# A nanobody against a Leptospira response regulatory domain-containing protein

The nanobody covers a surface made mostly of loops near the N-terminal end of its target, a response regulatory domain-containing protein from Leptospira. A short hydrophobic stretch lies at the centre, with exposed backbone groups and small polar and acidic residues around it. All structures here are computed, and each change in binding reflects a model's prediction rather than a measurement.

Target sequence: MKVLVLDSGATVRKIISSFFPSEDFQIVEAATAKEGLDLAFQESFDLITIGMVLPDADGFSVCKIIRGSLRDKKSSACKDSKIYLITSGDIDSNRDKAIEFGFDGIYPKPSGIEEFKAVIEKIIELAYGQENTTHVVSQDHKKIAIVDDSELNLLLLGKILKKNGFQVQAFTEGKKALEFLLSTDMEISHIFTDWVMPDFSGEEFVEAMRKQNRFDSIPIAVITGLEENEGISISKLPKNVQILHKPYSERSILEYIQKN

Starting nanobody: QVQLVESGGGLVQAGGSLRLSCAASGFTSSILMMRWYRQAPGKEREWVAAINWDDGETYYADSVKGRFTISRDNAKNTVYLQMNSLKPEDTAVYYCNVIDDNPDDGINGYWGQGTQVTVSA

Backbone model:
Amino acid sequence: MKVLVLDSGATVRKIISSFFPSEDFQIVEAATAKEGLDLAFQESFDLITIGMVLPDADGFSVCKIIRGSLRDKKSSACKDSKIYLITSGDIDSNRDKAIEFGFDGIYPKPSGIEEFKAVIEKIIELAYGQENTTHVVSQDHKKIAIVDDSELNLLLLGKILKKNGFQVQAFTEGKKALEFLLSTDMEISHIFTDWVMPDFSGEEFVEAMRKQNRFDSIPIAVITGLEENEGISISKLPKNVQILHKPYSERSILEYIQKN
Amino acid sequence: QVQLVESGGGLVQAGGSLRLSCAASGFTSSILMMRWYRQAPGKEREWVAAINWDDGETYYADSVKGRFTISRDNAKNTVYLQMNSLKPEDTAVYYCNVIDDNPDDGINGYWGQGTQVTVSA
Repeated sequence: MKVLVLDSGATVRKIISSFFPSEDFQIVEAATAKEGLDLAFQESFDLITIGMVLPDADGFSVCKIIRGSLRDKKSSACKDSKIYLITSGDIDSNRDKAIEFGFDGIYPKPSGIEEFKAVIEKIIELAYGQENTTHVVSQDHKKIAIVDDSELNLLLLGKILKKNGFQVQAFTEGKKALEFLLSTDMEISHIFTDWVMPDFSGEEFVEAMRKQNRFDSIPIAVITGLEENEGISISKLPKNVQILHKPYSERSILEYIQKN
Repeated sequence: QVQLVESGGGLVQAGGSLRLSCAASGFTSSILMMRWYRQAPGKEREWVAAINWDDGETYYADSVKGRFTISRDNAKNTVYLQMNSLKPEDTAVYYCNVIDDNPDDGINGYWGQGTQVTVSA
């Protein structure tokens, strides 16, 4: 994996570069927007980190040019690279602008060595995870969350969904699923959850999900082997929540997704 | 409040030298970088040189490398541009730019009113 580190600070560039494992990454540093752009138009980089303030320009302008919007008749070799903004600026106030200019993410410039390490490890995880899936995520490839305390059940259902072109977010705990969904901008099209789970039940999970208006439109399938008289009251289920009885089939899962 | 005072412009013959100054005052945040830009008549404003305020690292546009030297006096919050071997092409209004440690100002910073440099053939 080839990385371009663009920042005006020499110490900052050295620190950022030091957190990429040398056996997996080739690092190239640049101090100015001109240097960074010349490299991005001469060479292909899998990953680019950009500081907000550069001697000769700003990082937003650099990203926009790399995405091919501003340079004449030439596209950059890095038009589709993963590009992250590392800034001392306020993350929330700059997030929309960073997306508009073509950044894949924005992270705070940390004050300490360990915080820098954590930021770089997060960026590697995001870029490596997307590249390692070898998936080209299209508008037709919906993202589905699955929640079950059984890793075997997650594996089986996950294989069915992946086989049919869906991306899958799998959780063994309802609380972790909820925390992820509350913190992510990822668009989830469907949720499958077990009903009986230790510590945080499927009922508690569904109730928590329906307390958030932005999630009301996401269909939730409750996968259970229980009958109504064994602990599920259909009249208590929130709107847009359905039961899928075990044993399920690939056909029954796909028919549910198609109809919802 | 924030004030940038440029000085040192004037008329000079080709091959001559000038030294520009820019004194910065009224900042409540730390200065991160000071830069020089120039604008010739009928042309876009272009970057000339920059200096990082903390470590003193300097950067130059290709058109001025080897002829111009940027320097600083941190105690006075002043940046200098020593311009040697001046050419008629260097004729422009020279602007000082200061970037401070304010996240909301990070890409624009503060600008002076400019000082005229005229290089006669």

Numbering runs sequentially along each chain, without an antibody numbering scheme. In the starting model, binder M33 (CDR1), W47 (framework), A50 and Y59 (both CDR2) gather around target P55. Binder R35, W47, N52 and Y59 form hydrogen bonds to the target backbone, while CDR3 rests against target V53, M52, D58, F60 and G89.

All replacements are in the binder. Each variant is compared with the parent sequence, meaning the best design up to that point.

## N52F/D104F

N52F in CDR2 with D104F in CDR3 is predicted to be severely damaging. In the parent, binder N52 forms a hydrogen bond to the backbone of target S8, and binder D104 has no consistent partner. A phenylalanine side chain cannot make that bond and needs more room. This may explain why the model cannot place the variant reliably, though either replacement could contribute.

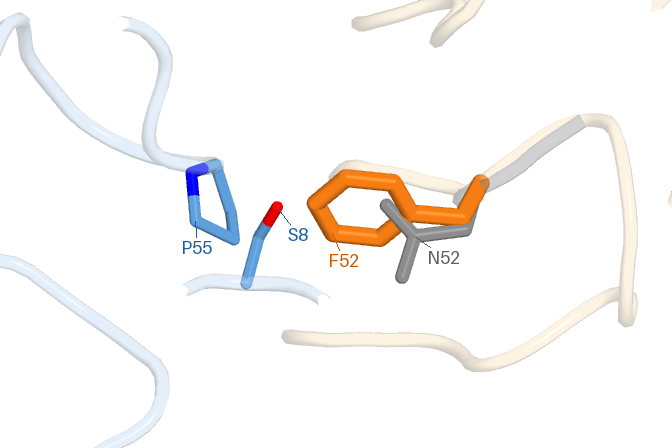
N52F near target S8 and P55, with the variant laid onto the parent's pose, the old side chain in gray, the new one in orange and target residues in blue. In every panel, a dashed line is a polar contact in that particular model; the text counts only contacts that most of the models share.

## M33Y/I99T

The combination of M33Y in CDR1 and I99T in CDR3 is predicted to be damaging. Binder M33 lies against target L54 and P55 in the parent, and binder I99 against V53. The variant has no dependable binding position, so its contacts cannot be read. A rigid tyrosine ring may fit poorly where flexible methionine sits, but this pair alone does not separate the two replacements.

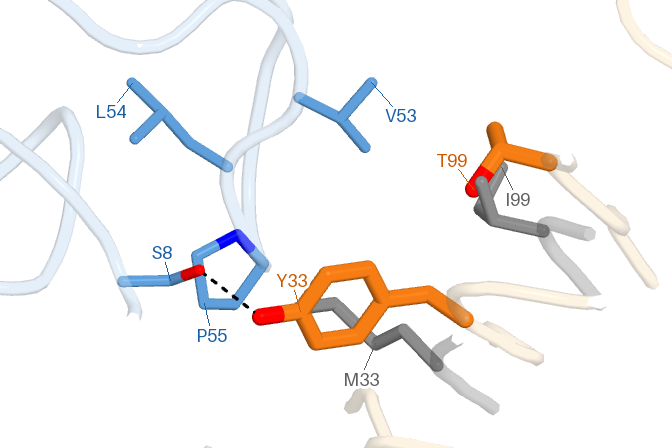
M33Y/I99T beside target V53, L54 and P55.

## I99T

On its own, I99T is predicted to be advantageous. Threonine is branched like isoleucine, but smaller and more polar, and it keeps the contact with target V53. Elsewhere, binder M33 loses target L54, binder N52 loses its bond to target S8, and binder I107 loses target M52, so the contacts do not explain the gain. The result does point to M33Y as the likely liability in the previous pair. I99T enters the parent sequence.

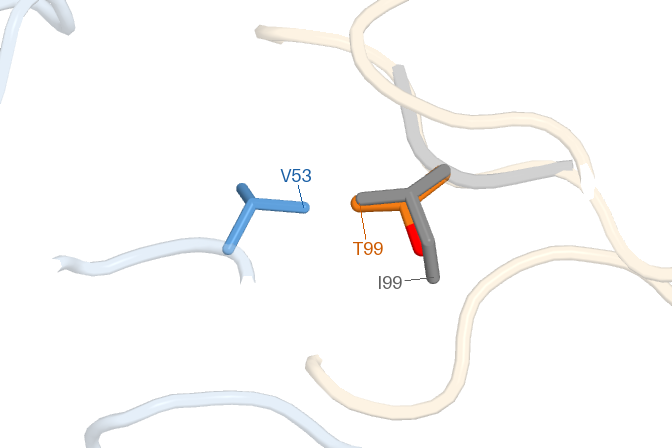
I99T next to target V53, with the old binder laid onto the new pose.

## N52R/P103E/I107P

N52R in CDR2, together with P103E and I107P in CDR3, is predicted to be advantageous. Binder N52 only grazes target S8 in this parent, whereas R52 forms a hydrogen bond to it and lies along S8 and G9. Arginine's length and hydrogen-bond donors plausibly suit this small, polar loop.

Binder position 103 stays peripheral, trading faint contact with target S93 and N94 for faint contact with G89. Binder P107 keeps target D58 but gives up the isoleucine's contacts with F60 and F101, and it may stiffen CDR3. The gain belongs to the three replacements as a group, and all are carried forward.

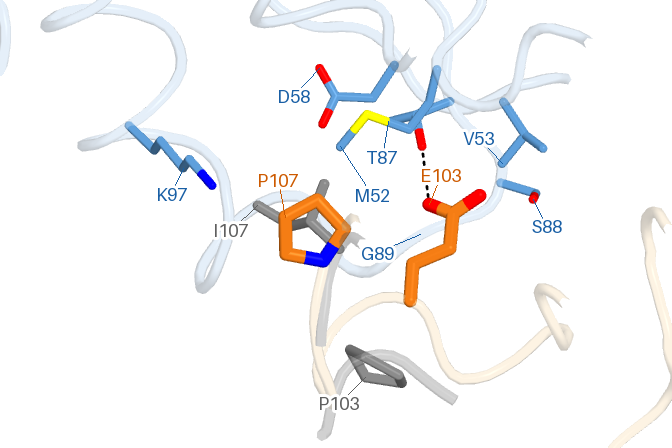
P103E/I107P near target M52, D58, G89 and K97, with the old binder laid onto the new pose.

## R52N/D104S

Restoring asparagine with R52N, alongside D104S, is predicted to be damaging. The shorter side chain gives up binder R52's hydrogen bond to target S8 and only brushes S8 and G9. Binder position 104 has no regular contact as either aspartate or serine. Losing the arginine is therefore the likelier cause, although it is not isolated here.

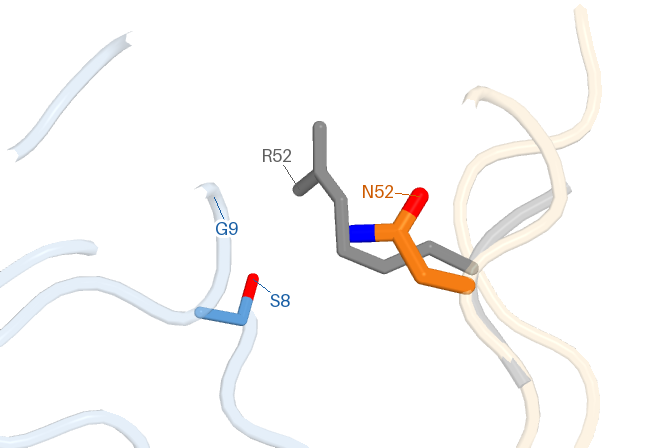
R52N beside target S8 and G9.

## E57D/Y59F

Two conservative CDR2 replacements, E57D/Y59F, are predicted to be advantageous. Binder E57 skims target S8 and A10, and the shorter D57 keeps only the light touch on A10. At binder position 59, removing the hydroxyl ends a hydrogen bond to the backbone of target S8, but the ring now rests against S8 as well as P55.

Aromatic rings often sit well against proline, and that fit may matter more than the lost bond. Neither replacement can be credited separately, and both join the parent sequence.

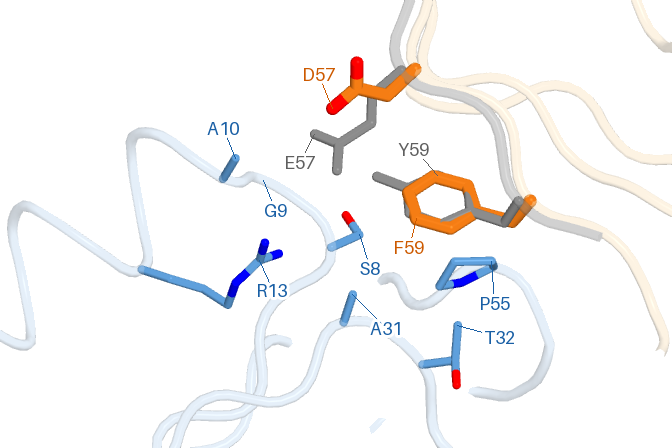
E57D/Y59F with target S8, A10 and P55 among the surrounding residues.

## D57Y/D105F/G106L

D57Y in CDR2, with D105F and G106L in CDR3, is predicted to be strongly damaging. Binder D57 and D105 lightly touch target A10 and K97 respectively, and their aromatic successors find no steady partners. Binder L106 does reach target M52 and F60, which the glycine does not.

Binder Y37 and R52 gain bonds to the backbone of target D56 and S8 respectively, but R52 no longer lies along S8 and G9. The new contacts evidently do not compensate, perhaps because the variant also sheds two negative charges and a flexible glycine.

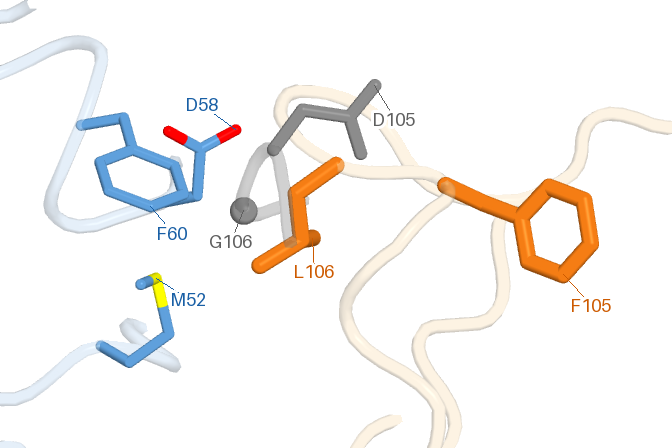
D105F/G106L near target M52, D58 and F60, with the old binder laid onto the new pose.

## M33Y/R35K/N108T

The prediction for M33Y/R35K in CDR1 plus N108T in CDR3 is severely damaging, and the model finds no convincing placement. In the parent, binder M33 covers target V53 and P55, binder R35 bonds to the backbone of L54 and P55, and binder N108 just reaches D58. Two central residues change at once, so the cause is uncertain, but this is another poor result involving Y33.

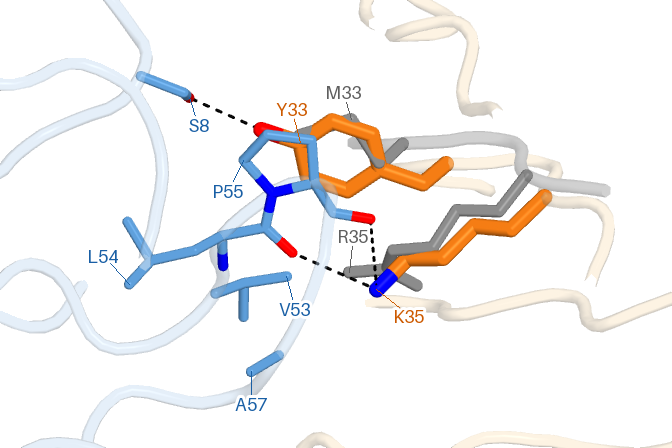
M33Y/R35K around target V53, L54 and P55.

## R35K/D101P/D104Y

Combining R35K with D101P and D104Y in CDR3 is predicted to be damaging. Binder K35 preserves the arginine's hydrogen bonds to the backbone of target L54 and P55, and also leans on P55. Binder P101 skims target T87, S88 and G89, where the aspartate skims only S88. Binder Y104 settles against target F60, leaving the aspartate's faint contacts with D90 and S93.

The nanobody shifts on the target, possibly because CDR3 is reshaped. Lysine can evidently supply the backbone bonds, and the contacts offer no clear reason for the decline.

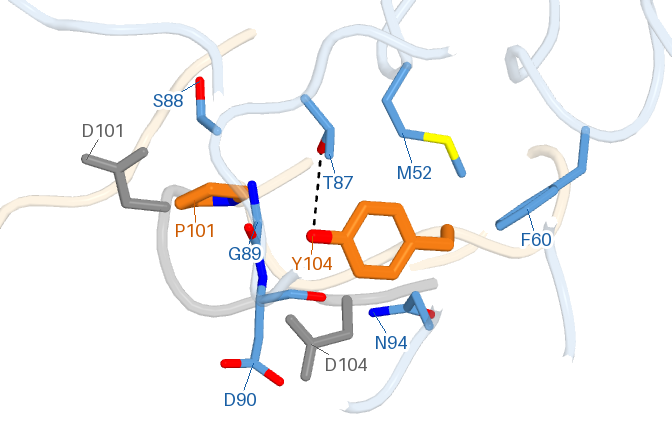
D101P/D104Y near target F60, S88, G89 and D90, with the old binder laid onto the new pose.

## R35V/A50P

R35V in CDR1 paired with A50P in CDR2 is predicted to be highly damaging. Valine has no side-chain donor to replace binder R35's bonds to target L54 and P55. Binder A50 sits directly against target P55, and proline there could distort the supporting strand. Either effect might account for the absence of a reliable modelled complex.

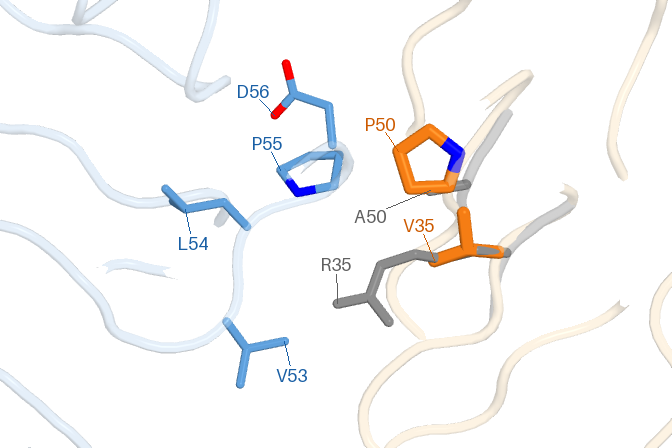
R35V/A50P near target L54, P55 and D56, with the variant laid onto the parent's pose.

## R52D/D57E/P107I

R52D, with the reversions D57E and P107I, is predicted to be strongly damaging. Binder D52 loses the arginine's hold on target S8 and G9, which binder E57 merely brushes in place of D57's touch on A10. Binder I107 adds target M52 and F60 to the proline's contact with D58, and its backbone bonds to N94 and K97.

The whole binder shifts. Its L32 meets target V53, and its Y37 and D101 bond to the backbone of target D56 and D90 respectively, while its M33 leaves P55. Gains around CDR3 seem unable to offset the losses at target S8 and P55.

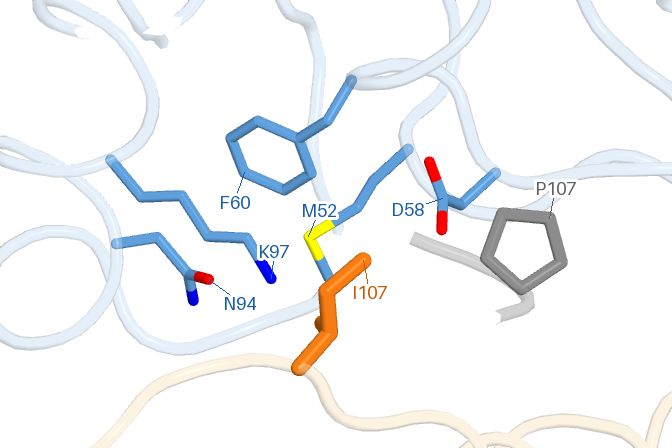
P107I near target M52, D58, F60, N94 and K97, with the old binder laid onto the new pose.

## R35Q/R52L/G106H

Together, R35Q, R52L and G106H are predicted to be severely damaging, leaving the binding position unresolved. Binder G106 has no stable contact to lose, but both arginines do. Glutamine at binder position 35 is shorter and neutral and may miss the backbone of target L54 and P55. Leucine at binder position 52 has no side-chain group that can bond to target S8. The individual costs cannot be separated.

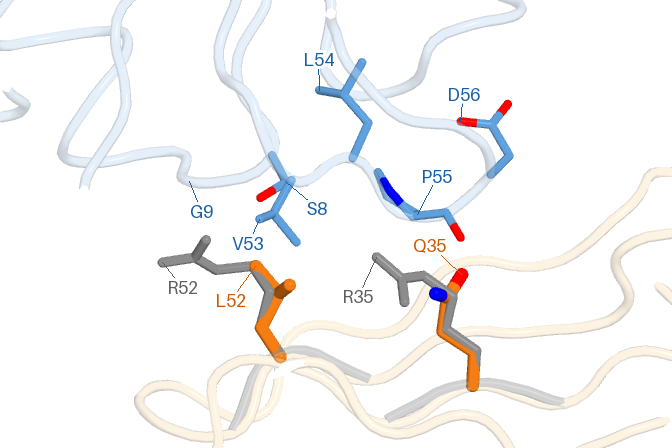
R35Q/R52L near target S8, G9, L54 and P55, with the variant laid onto the parent's pose.

## R52E

The single replacement R52E is predicted to be strongly damaging. Binder E52 still touches target S8 and forms a hydrogen bond to it, and it bonds to the backbone of G9, where arginine simply rests against that residue. These contacts do not account for the drop. Charge is a plausible reason, since the replacement puts a negative group in an already acidic CDR2, facing a target loop that includes D7. A preference for positive charge would also fit the other variants at this position.

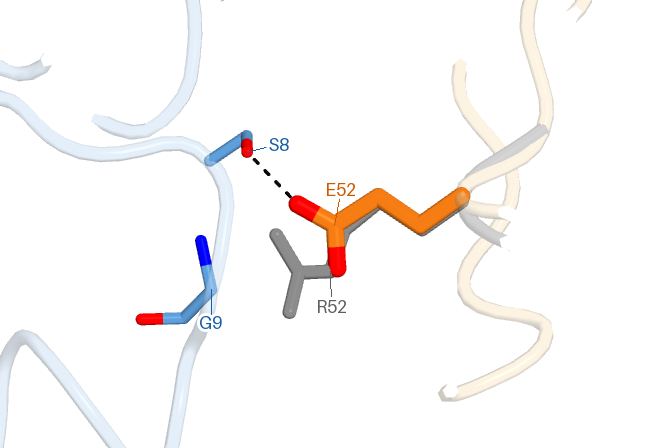
R52E beside target S8 and G9.

## L32F/D104E/G106E

L32F in CDR1 with D104E and G106E in CDR3 is predicted to be tolerated, with essentially no change. Binder F32 makes fuller contact with target V53 than leucine does, while neighbouring M33 gives up target V53 and gains L54. Binder E104 forms a backbone hydrogen bond to target N94 in place of faint contacts with D90 and S93. Binder position 106 remains without a partner. The contacts appear to be redistributed without net benefit, and the parent sequence stays.

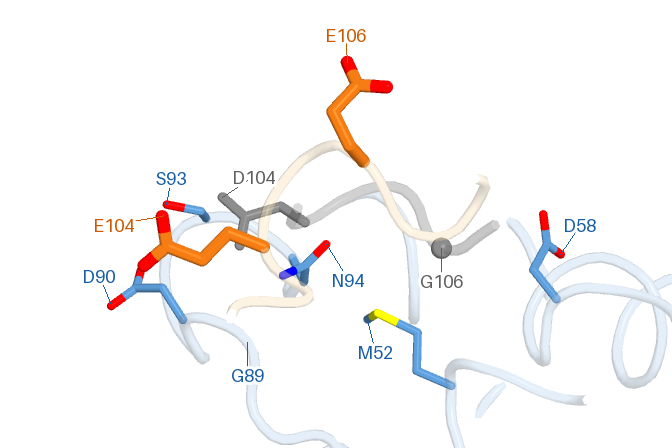
D104E/G106E near target D90, S93 and N94.

## D57V

Changing only binder position 57, D57V is predicted to be highly damaging. The aspartate just grazes target A10, and valine makes no lasting contact. Binder R52 gains a bond to the backbone of target S8 but loses G9, and binder P107 gains target F60.

Such modest changes explain the large effect poorly. R52 also loses G9 in the variant containing Y57, which suggests that an acidic residue at 57 helps position the arginine or shape CDR2.

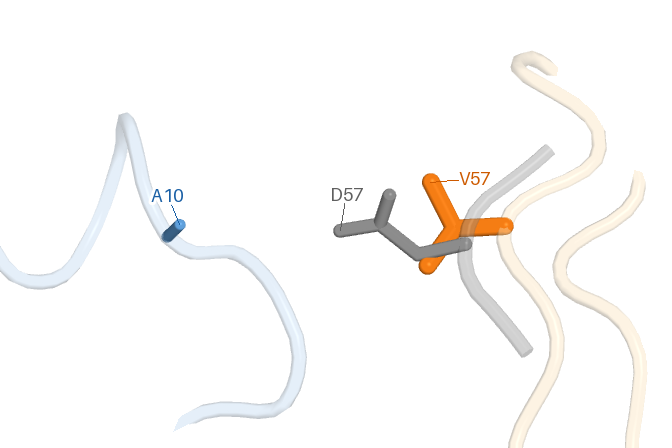
D57V near target A10.

## F59L

F59L is predicted to be severely damaging. Binder F59 spans target S8 and P55, and with leucine the model no longer settles on a trustworthy complex. Leucine is hydrophobic too, but it lacks a broad, flat face. Since both tyrosine and phenylalanine support a modelled interface, the aromatic ring is probably what this site needs.

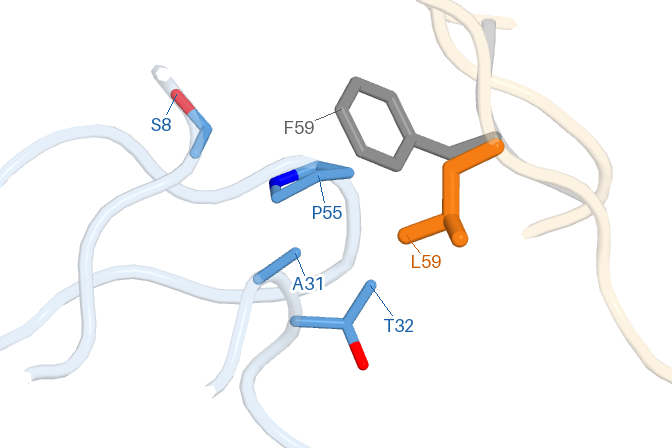
F59L near target S8 and P55, with the variant laid onto the parent's pose.

## D104R

The charge reversal D104R is predicted to be tolerated, ranking about level with the parent. Binder D104 skims target D90 and S93, and arginine skims only S93. This part of CDR3 seems too loosely engaged for its charge to matter much. The replacement is not carried forward.

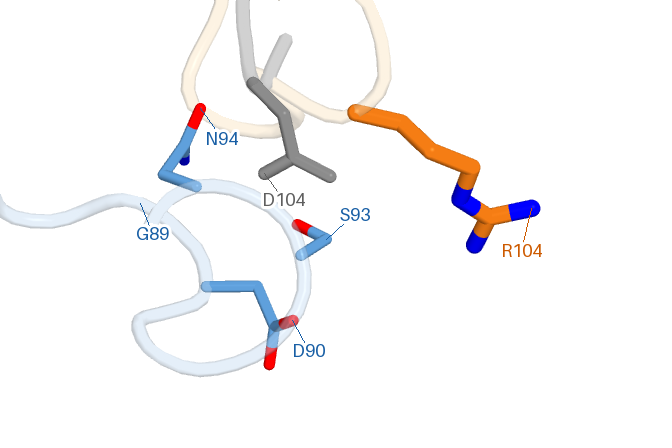
D104R near target D90, S93 and N94.

## The resulting design

The best design carries N52R, E57D, Y59F, I99T, P103E and I107P. Its interface is modelled with confidence and is predicted to be far better than that of the starting nanobody.

Final nanobody: QVQLVESGGGLVQAGGSLRLSCAASGFTSSILMMRWYRQAPGKEREWVAAIRWDDGDTFYADSVKGRFTISRDNAKNTVYLQMNSLKPEDTAVYYCNVTDDNEDDGPNGYWGQGTQVTVSA

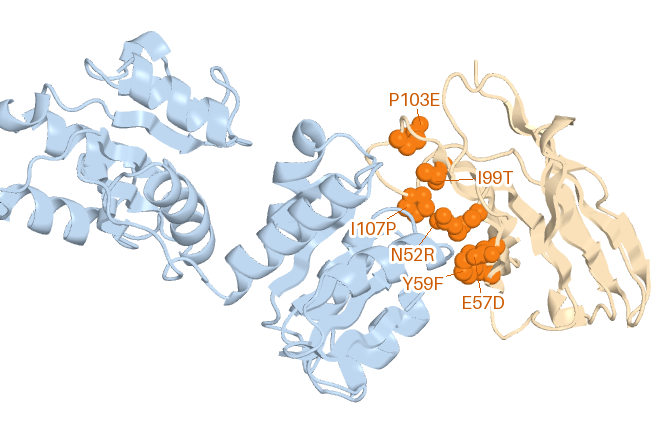
The whole final complex, with the target in pale blue, the binder in pale orange and side chains that differ from the start as orange spheres.

## What this target wants from a binder

The predictions favor an interface centred on target V53, L54 and P55. Binder M33, W47, A50 and F59 surround P55, and R35 and W47 form hydrogen bonds to the backbone of this loop. The model supports a flexible hydrophobic residue at binder position 33, a long donor at 35 and a small residue at 50, though these were only changed in combinations. W47 was never varied.

At target S8 and G9, single replacements give clearer guidance. The predictions favor a long, positively charged donor at binder position 52, an aromatic ring at 59, and aspartate at 57 despite its slight contact. In CDR3, threonine at 99 is preferred to isoleucine against target V53. Binder P107 meets target D58 and, like E103, is supported only as part of a group, while position 104 accepts either charge.

The changes to avoid, on these predictions, are an acid at binder position 52, a hydrophobic residue at 57, loss of the ring at 59, and probably tyrosine at 33 or loss of the donor at 35. Extra CDR3 contact with target M52 and F60 brings no predicted gain in the combinations tried, so the model favors preserving the fit around target P55 and S8 first.